Fitting a nanobody to a CENP-V/GFA domain

The site on this CENP-V/GFA domain-containing protein from Alphaproteobacteria poses a mixed chemical problem. Tryptophans and cysteines offer nonpolar surface, while arginines and acidic residues lie around them. A binder must cover the greasy parts without burying a charge that has no partner.

The target sequence is: MGEGDSSRLKGRCLCGAVAFAIGGPRATPVACHCTMCRRQSGHYWVSTNVAEADLSIEGSDRLVWYRSSDIAERGFCGTCGSALFWRRPGSGRVAVAMGSLETPTGLTIGRHIFIAEKGDYYAIEDGAELYAGDD

The starting nanobody is: QVQLVESGGGLVQAGGSLRLSCAASGFKSSRIYTHWYRQAPGKEREWVAAITSRSGLTHYADSVKGRFTISRDNAKNTVYLQMNSLKPEDTAVYYCNVEQPGYGHYSDFYWGQGTQVTVSS

This is the structural model for those sequences.
């Protein structure tokens, strides 16, 4: 068997112009409360992380990558704006929006990061680990 | 240099128990997440359980919930998977996987060599 490790999970942007699937092992989801994540997505942004080889994308010509810092690019649908991906270029790994995956995902948030930049309009009550910064 | 060593696999009758161990070393941060995956012959590898590094928060696949328990001994840098009420469908090679978070949404993954668990009926 040379395929991926876990059952495949499908996802898409709001309008469907960008569709994707993830196979293989996926990281415990992380919720990032930093200002960049909140501005791009409209709230804290939750992702799992997979090898790029385990991510397949349809409609990649509609996907736009924005370089948001010296180390990070953010992939979003150029039609509807859905924030779908985050990556460090050249790393071979990609973070995928939990909110864009079909349910059930089988995954639960394991940690919250950058809570020092958290918005004031919500509380965190899920029992996951809390980190003021990235740790 | 990162190293993961699984142990504790073997042959057991249905209804029996085994405890798997994953000894981890060489990580630069104590903030790691340990997962168990398993792969049965002819099937895709599936996620089984995870434990977070700091709080010991645990999560389980539905197929093992109530029967398997993941735990951590920080003094030994070892994670355990206690497997009770074993069924023939639990037969698989079990893999320790360590997720080491990086900056932001980045994570690295490291794998052990696997340990065979065989449950006879």
């Amino acid at each position: 068997m040379g395929e991926g490790d876990s059952s495949r999970l499908k996802g898409r942007c709001l309008c469907g112009a960008v569709a994707f699937a993830i196979g293989g092992p996926r990281a415990t989801p992380v919720a990032c409360h930093c200002t960049m994540c909140r501005r791009q997505s409209g709230h804290y942004w939750v992702s799992t992380n997979v090898a790029e080889a385990d991510l397949s994308i349809e409609g990649s010509d509609r996907l736009v990558w924005y370089r948001s810092s010296d180390i990070a690019e953010r992939g979003f649908c150029g039609t509807c704006g859905s924030a779908l991906f985050w990556r460090r270029p050249g790393s071979g790994r990609v973070a995928v929006a939990m909110g864009s995956l079909e349910t059930p995902t089988g995954l639960t948030i394991g940690r919250h990061i950058f809570i020092a930049e958290k918005g004031d309009y919500y509380a965190i009550e899920d029992g996951a680990e809390l980190y003021a910064g990235d740790d | 240099q990162v190293q993961l060593v699984e142990s504790g696999g073997g042959l057991v009758q249905a209804g029996g128990s085994l405890r798997l161990s994953c000894a981890a070393s060489g990580f630069k941060s104590s903030r790691i997440y340990t997962h168990w995956y398993r792969q049965a012959p002819g099937k895709e590898r599936e996620w089984v359980a995870a434990i977070t590094s700091r709080s010991g928060l645990t999560h389980y696949a539905d197929s093992v919930k109530g029967r398997f328990t993941i735990s951590r001994d920080n003094a030994k840098n070892t994670v355990y998977l206690q497997m009770n009420s074993l069924k023939p469908e639990d037969t698989a090679v079990y893999y320790c996987n360590v997720e080491q978070p990086g900056y932001g949404h980045y994570s690295d993954f490291y794998w052990g060599q696997g340990t065979q668990v065989t449950v006879s009926s």

Numbering runs sequentially along each chain, not by an antibody scheme. All structures and binding outcomes here are computational estimates, and none has been measured. Each candidate carries swaps in the binder and is compared with the parent, the best design so far.

Candidate 1 combines R31T, Y33F and E99G. In CDR1, R31 lies against target Y131 and forms a salt bridge with D135, while Y33 rests on target T28 and R111. In CDR3, E99 touches target A27 and hydrogen-bonds to the side chain and backbone of T28. The candidate comes out far behind in the prediction, with no reliable bound arrangement. Losing the polar groups at 31 and 99 is a plausible cause, though the swaps cannot be separated.

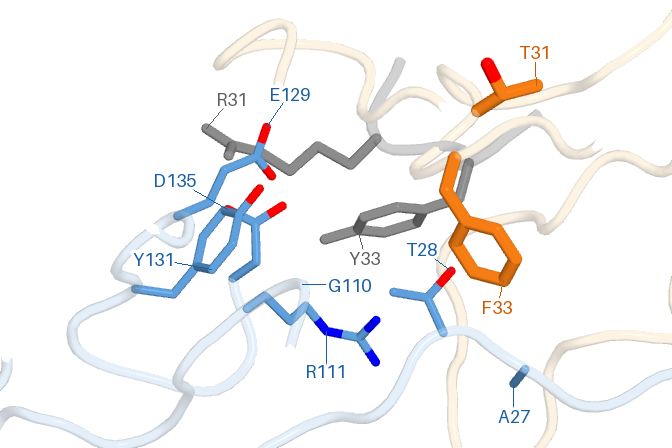
Y33F and R31T laid onto the parent's pose near target T28, R111, Y131 and D135, with old side chains gray, new ones orange and target residues blue. Throughout, dashed lines are the polar contacts of just the one model drawn; some don't hold up in repeat predictions, and the text doesn't count them.

Candidate 2 makes R31N alone, replacing the arginine that meets target Y131 and D135. This is expected to hurt. Asparagine only grazes target E129 and Y131, the binder shifts, and its S55 loses a backbone hydrogen bond to E129. A short, neutral amide probably lacks both the reach and the charge to engage D135.

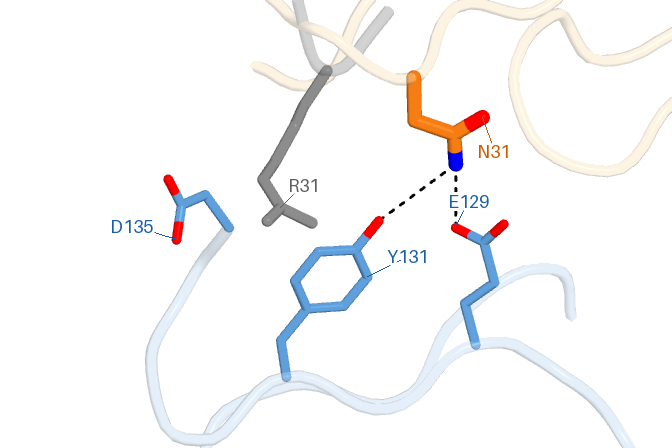
R31N beside target E129, Y131 and D135.

Candidate 3 brings R31K, T52R and E99I. In the parent, R31 pairs with target D135, T52 in CDR2 hydrogen-bonds to target E129, and E99 bonds to target T28. The prediction puts it far behind, and no trustworthy complex emerges. Lysine keeps the charge at 31, but isoleucine cannot make the glutamate's hydrogen bonds, and arginine may be too large for 52.

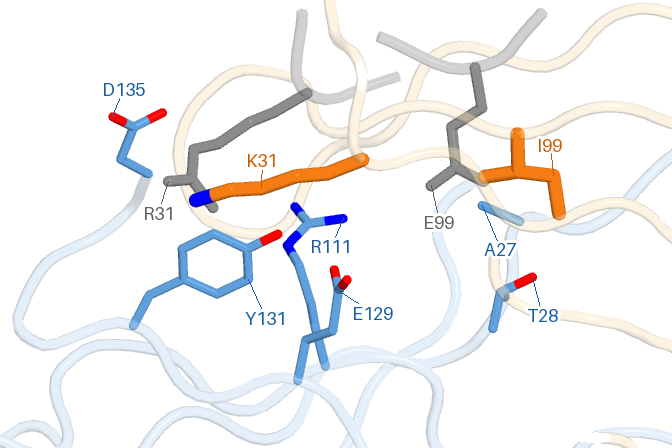
E99I and R31K near target A27, T28, Y131 and D135.

Candidate 4 pairs Y33F with F109Q. Y33 sits on target T28 and R111, and F109 in CDR3 covers target P25, R26, A27 and R93. The pair is expected to hurt. F33 keeps the tyrosine's neighbors and adds target G110, but Q109 only brushes A27 and R93, and binder R31 loses its salt bridge. The uncovered patch at 109 seems the likelier cost, since a polar amide is a poor match for proline and alanine.

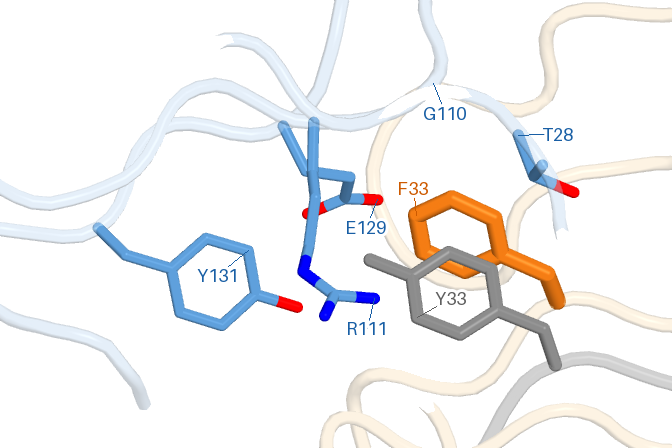
Y33F near target T28, G110 and R111.

Candidate 5 carries Y33T, P101D and H105Y. Y33 and the CDR3 residue P101 both touch target R111. H105 nestles among target C32, C37, W45, S47, W86 and A95, hydrogen-bonding to S47 and, through its backbone, to N49. This candidate falls far behind in the prediction and has no dependable pose. Such an enclosed pocket may have no room for tyrosine, although the other swaps could contribute.

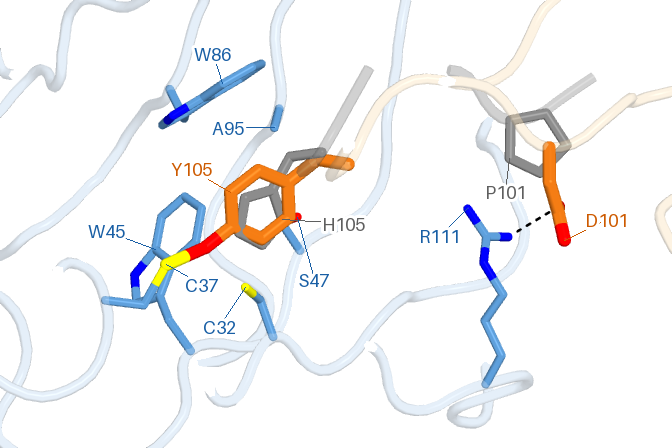
H105Y and P101D with target C32, C37, W45, S47, W86 and R111.

Candidate 6 makes Y33L and G102R. Y33 contacts target T28 and R111, while G102 in CDR3 scarcely meets target D134. The swaps are expected to hurt badly, and the binder cannot be placed with confidence. The old contacts explain little. Glycine may permit a loop shape that arginine resists, or leucine may replace the flat ring poorly.

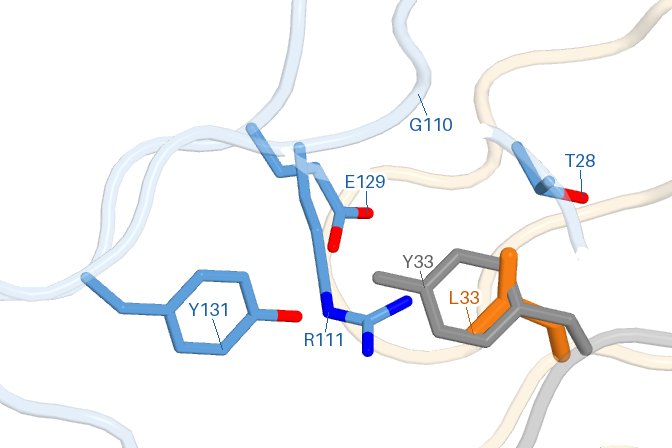
Y33L near target T28, G110 and R111.

Candidate 7 combines Y106E and F109M in CDR3. Y106 leans on target W86, R88, S91 and R93, and F109 covers target P25 through A27 along with R93. It comes out ahead in the prediction and becomes the parent. E106 stays against W86 and forms a salt bridge with R88, while M109 still covers P25 through A27. The new charge pair is an attractive explanation, but flexible, nonpolar methionine may share the credit.

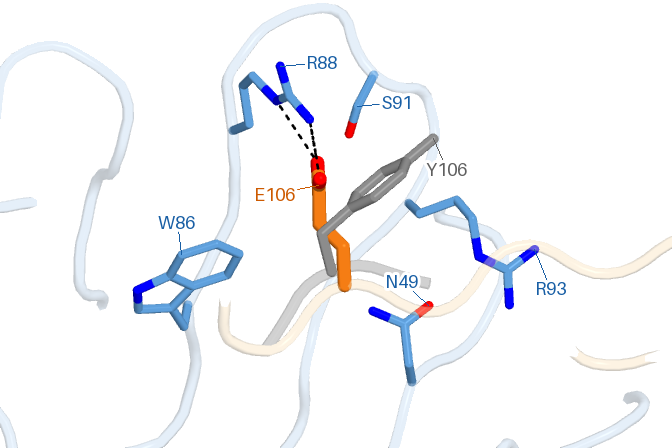
Y106E among target W86, R88, S91 and R93.

Candidate 8 introduces Y33H, P101S and Y103F. In this parent, Y33 touches target T28, P101 touches target R111, and Y103 in CDR3 touches target I71. Together they are expected to hurt. S101 hydrogen-bonds to R111 and F103 adds target F114, but H33 leaves T28, and the binder's framework Y37 leaves target P25. The lost packing, or a loop loosened by removing proline, may outweigh the gains.

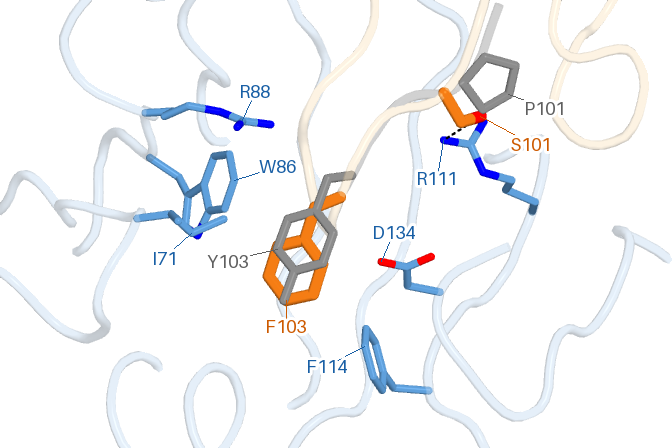
Y103F and P101S near target I71, R111 and F114.

Candidate 9 makes E99R and D108Q. E99 lies against target A27 and T28 and hydrogen-bonds to T28, whereas D108 in CDR3 hardly reaches target R93. The result is far behind in the prediction, with no credible docking. Suspicion falls on 99, where arginine reverses the charge and replaces hydrogen-bond acceptors with donors.

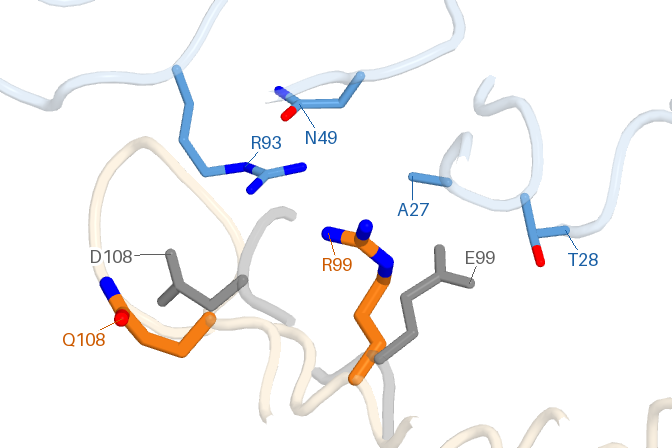
E99R and D108Q laid onto the parent's pose near target A27, T28 and R93.

Candidate 10 carries I32Y, Y33D and E106Y. I32 in CDR1 has no lasting target contact, Y33 rests on target T28, and E106 pairs with target R88. This set is expected to hurt. Y32 also finds no steady partner, D33 hydrogen-bonds to T28, and Y106 meets target W86, S91 and R93 without the salt bridge. The pose shifts, and binder H105 slips off target C37. The result fits a preference for an acid at 106 without isolating it.

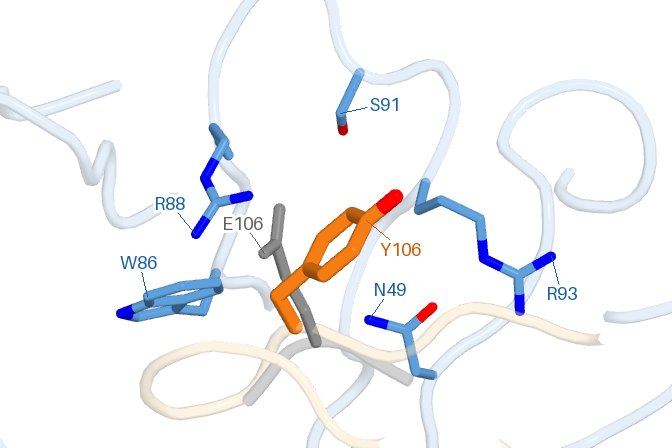
E106Y among target W86, R88, S91 and R93.

Candidate 11 makes E99D, E106P and S107Y, all in CDR3. E99 bonds to target T28, E106 pairs with target R88, and S107 touches target N49 while its backbone bonds to R93. In the prediction it lands far behind, without a convincing bound structure. Aspartate may be too short to reach T28, proline removes a charge and constrains the backbone, and tyrosine adds bulk. Any of these could be responsible.

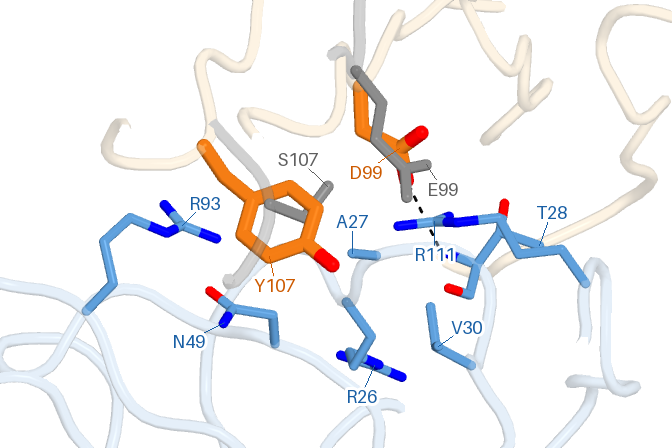
S107Y and E99D near target A27, T28, N49 and R93.

Candidate 12 combines R31Y, R54G and H105R. R31 lies on target Y131, R54 in CDR2 lies on target E129, and H105 fills the pocket by target W45 and W86. A large setback is expected, and no pose is well supported. Arginine at 105 would push a long, charged chain into a mostly nonpolar hollow, while the other swaps strip positive charge from beside an acidic stretch.

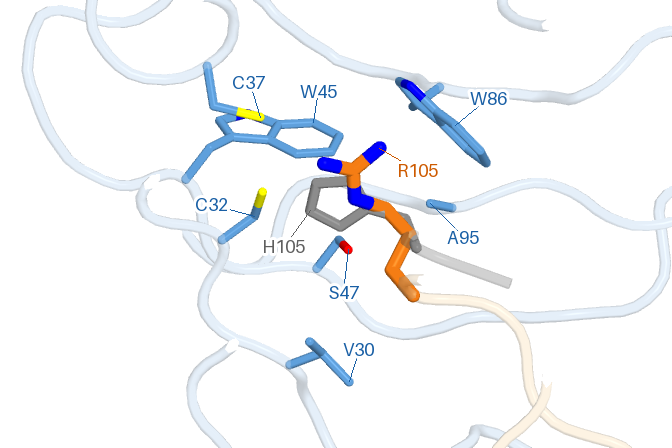
H105R among target C32, C37, W45, S47 and W86.

Candidate 13 brings H35N, G104R and S107I. H35 in CDR1 just skims target T28, G104 in CDR3 bonds through its backbone to target D134, and S107 touches target N49 with a backbone bond to R93. The combination is expected to help and becomes the parent. Both backbone bonds survive, R104 now lies against target W86 and F114, and I107 adds target A27. N35 has no steady contact. Covering more nonpolar surface probably supplies the gain, though no single swap can claim it.

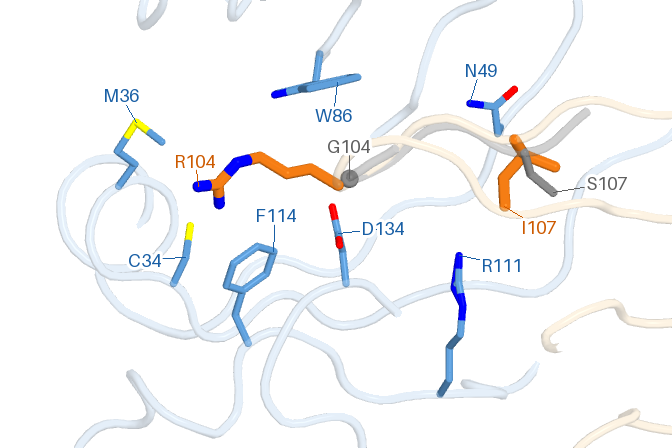
G104R and S107I near target N49, W86, F114 and D134.

Candidate 14 makes R31Y, P101Y and G102H. R31 now touches target Y131 and D135 and bonds to the backbone of D134, despite sitting near the like charge of target R111. P101 touches R111, and G102 grazes D134. The candidate comes out behind in the prediction. Y31 keeps only Y131, Y101 meets R111 and D135, and H102 remains marginal. As with asparagine, the cost may be lost contact with the target's acidic tail.

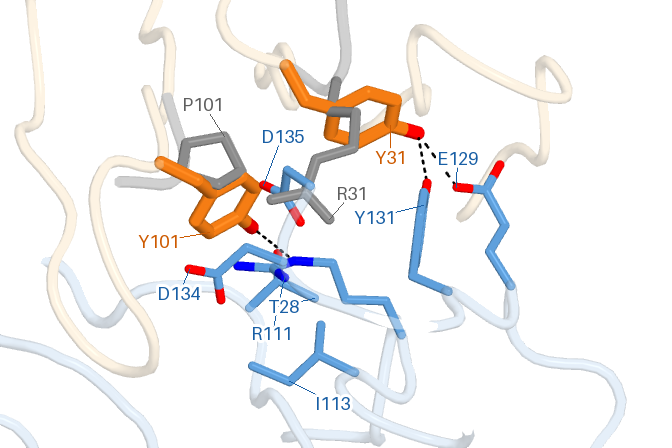
R31Y and P101Y near target R111, Y131, D134 and D135.

Candidate 15 pairs E99K with P101Q. E99 hydrogen-bonds to target T28, and P101 rests on target R111. These swaps are expected to hurt severely, and the complex has no reliable geometry. Glycine, isoleucine, arginine, aspartate and lysine at 99 all accompany this result. That suggests both the length and the carboxylate of glutamate matter, although other swaps are always present.

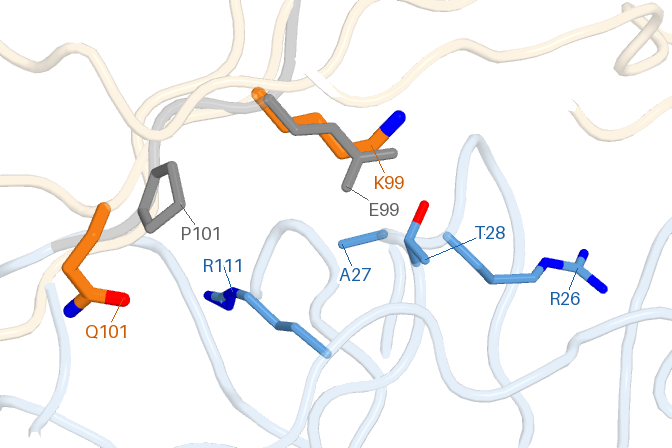
E99K and P101Q laid onto the parent's pose near target A27, T28 and R111.

Candidate 16 carries Y33Q, R104Y and E106D. Y33 touches target T28 and G110 and bonds to the G110 backbone, R104 lies on target W86 and F114, and E106 pairs with target R88. It comes out about level in the prediction, so the parent stays. Q33 hydrogen-bonds to T28, Y104 adds target C32, C34 and M36, and D106 keeps the salt bridge, while binder E99 loses its bond to the T28 side chain. Either the swaps are each tolerated or their gains and losses cancel.

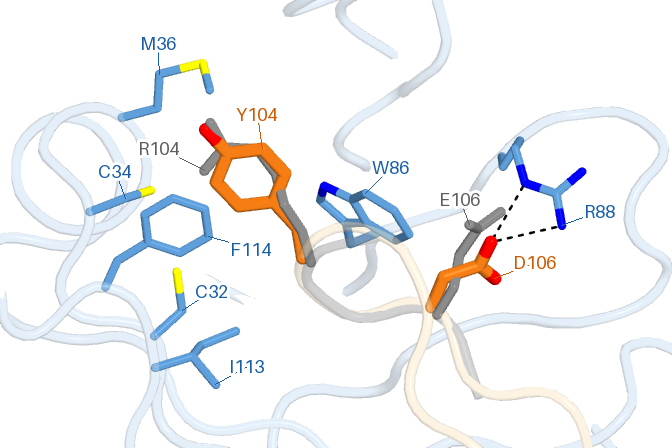
R104Y and E106D near target C32, C34, M36, W86, R88 and F114.

Candidate 17 makes T52S alone, at the threonine that hydrogen-bonds to target E129. It comes out ahead in the prediction and becomes the parent. Serine keeps the same bond, so the contacts do not explain the gain. Dropping the methyl group may let the hydroxyl settle more easily.

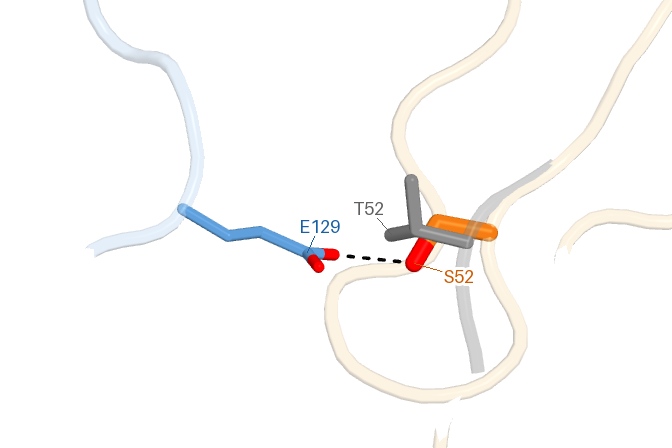
T52S beside target E129.

Candidate 17 is the best design overall, far ahead of the start in the prediction and with a confidently modelled interface. It carries H35N, T52S, G104R, Y106E, S107I and F109M.

Its sequence is: QVQLVESGGGLVQAGGSLRLSCAASGFKSSRIYTNWYRQAPGKEREWVAAISSRSGLTHYADSVKGRFTISRDNAKNTVYLQMNSLKPEDTAVYYCNVEQPGYRHEIDMYWGQGTQVTVSS

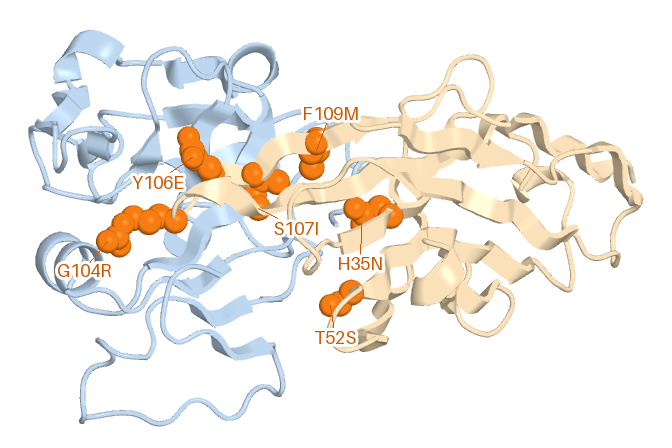
The whole final complex, with the target pale blue, the binder pale orange and side chains that differ from the start as orange spheres.

The predictions favor a binder whose CDR3 carries much of the interface, with histidine at 105 in the target's cysteine and tryptophan pocket and glutamate at 99 against target T28. Around these they favor an acid at 106 facing target R88, a large side chain at 104 over target W86 and F114, and nonpolar residues at 107 and 109 near target A27. Most of this evidence comes from grouped swaps.

Single swaps support two preferences more directly: arginine over asparagine at 31, beside target Y131 and D135, and serine over threonine at 52, facing target E129. Tyrosine at 33, proline at 101 and glycine at 102 are reasonable to keep, since no candidate replacing them comes out ahead. The predictions counsel against replacing E99, crowding the pocket at 105, putting a polar amide at 109, or giving up the charge pairs at 31 and 106.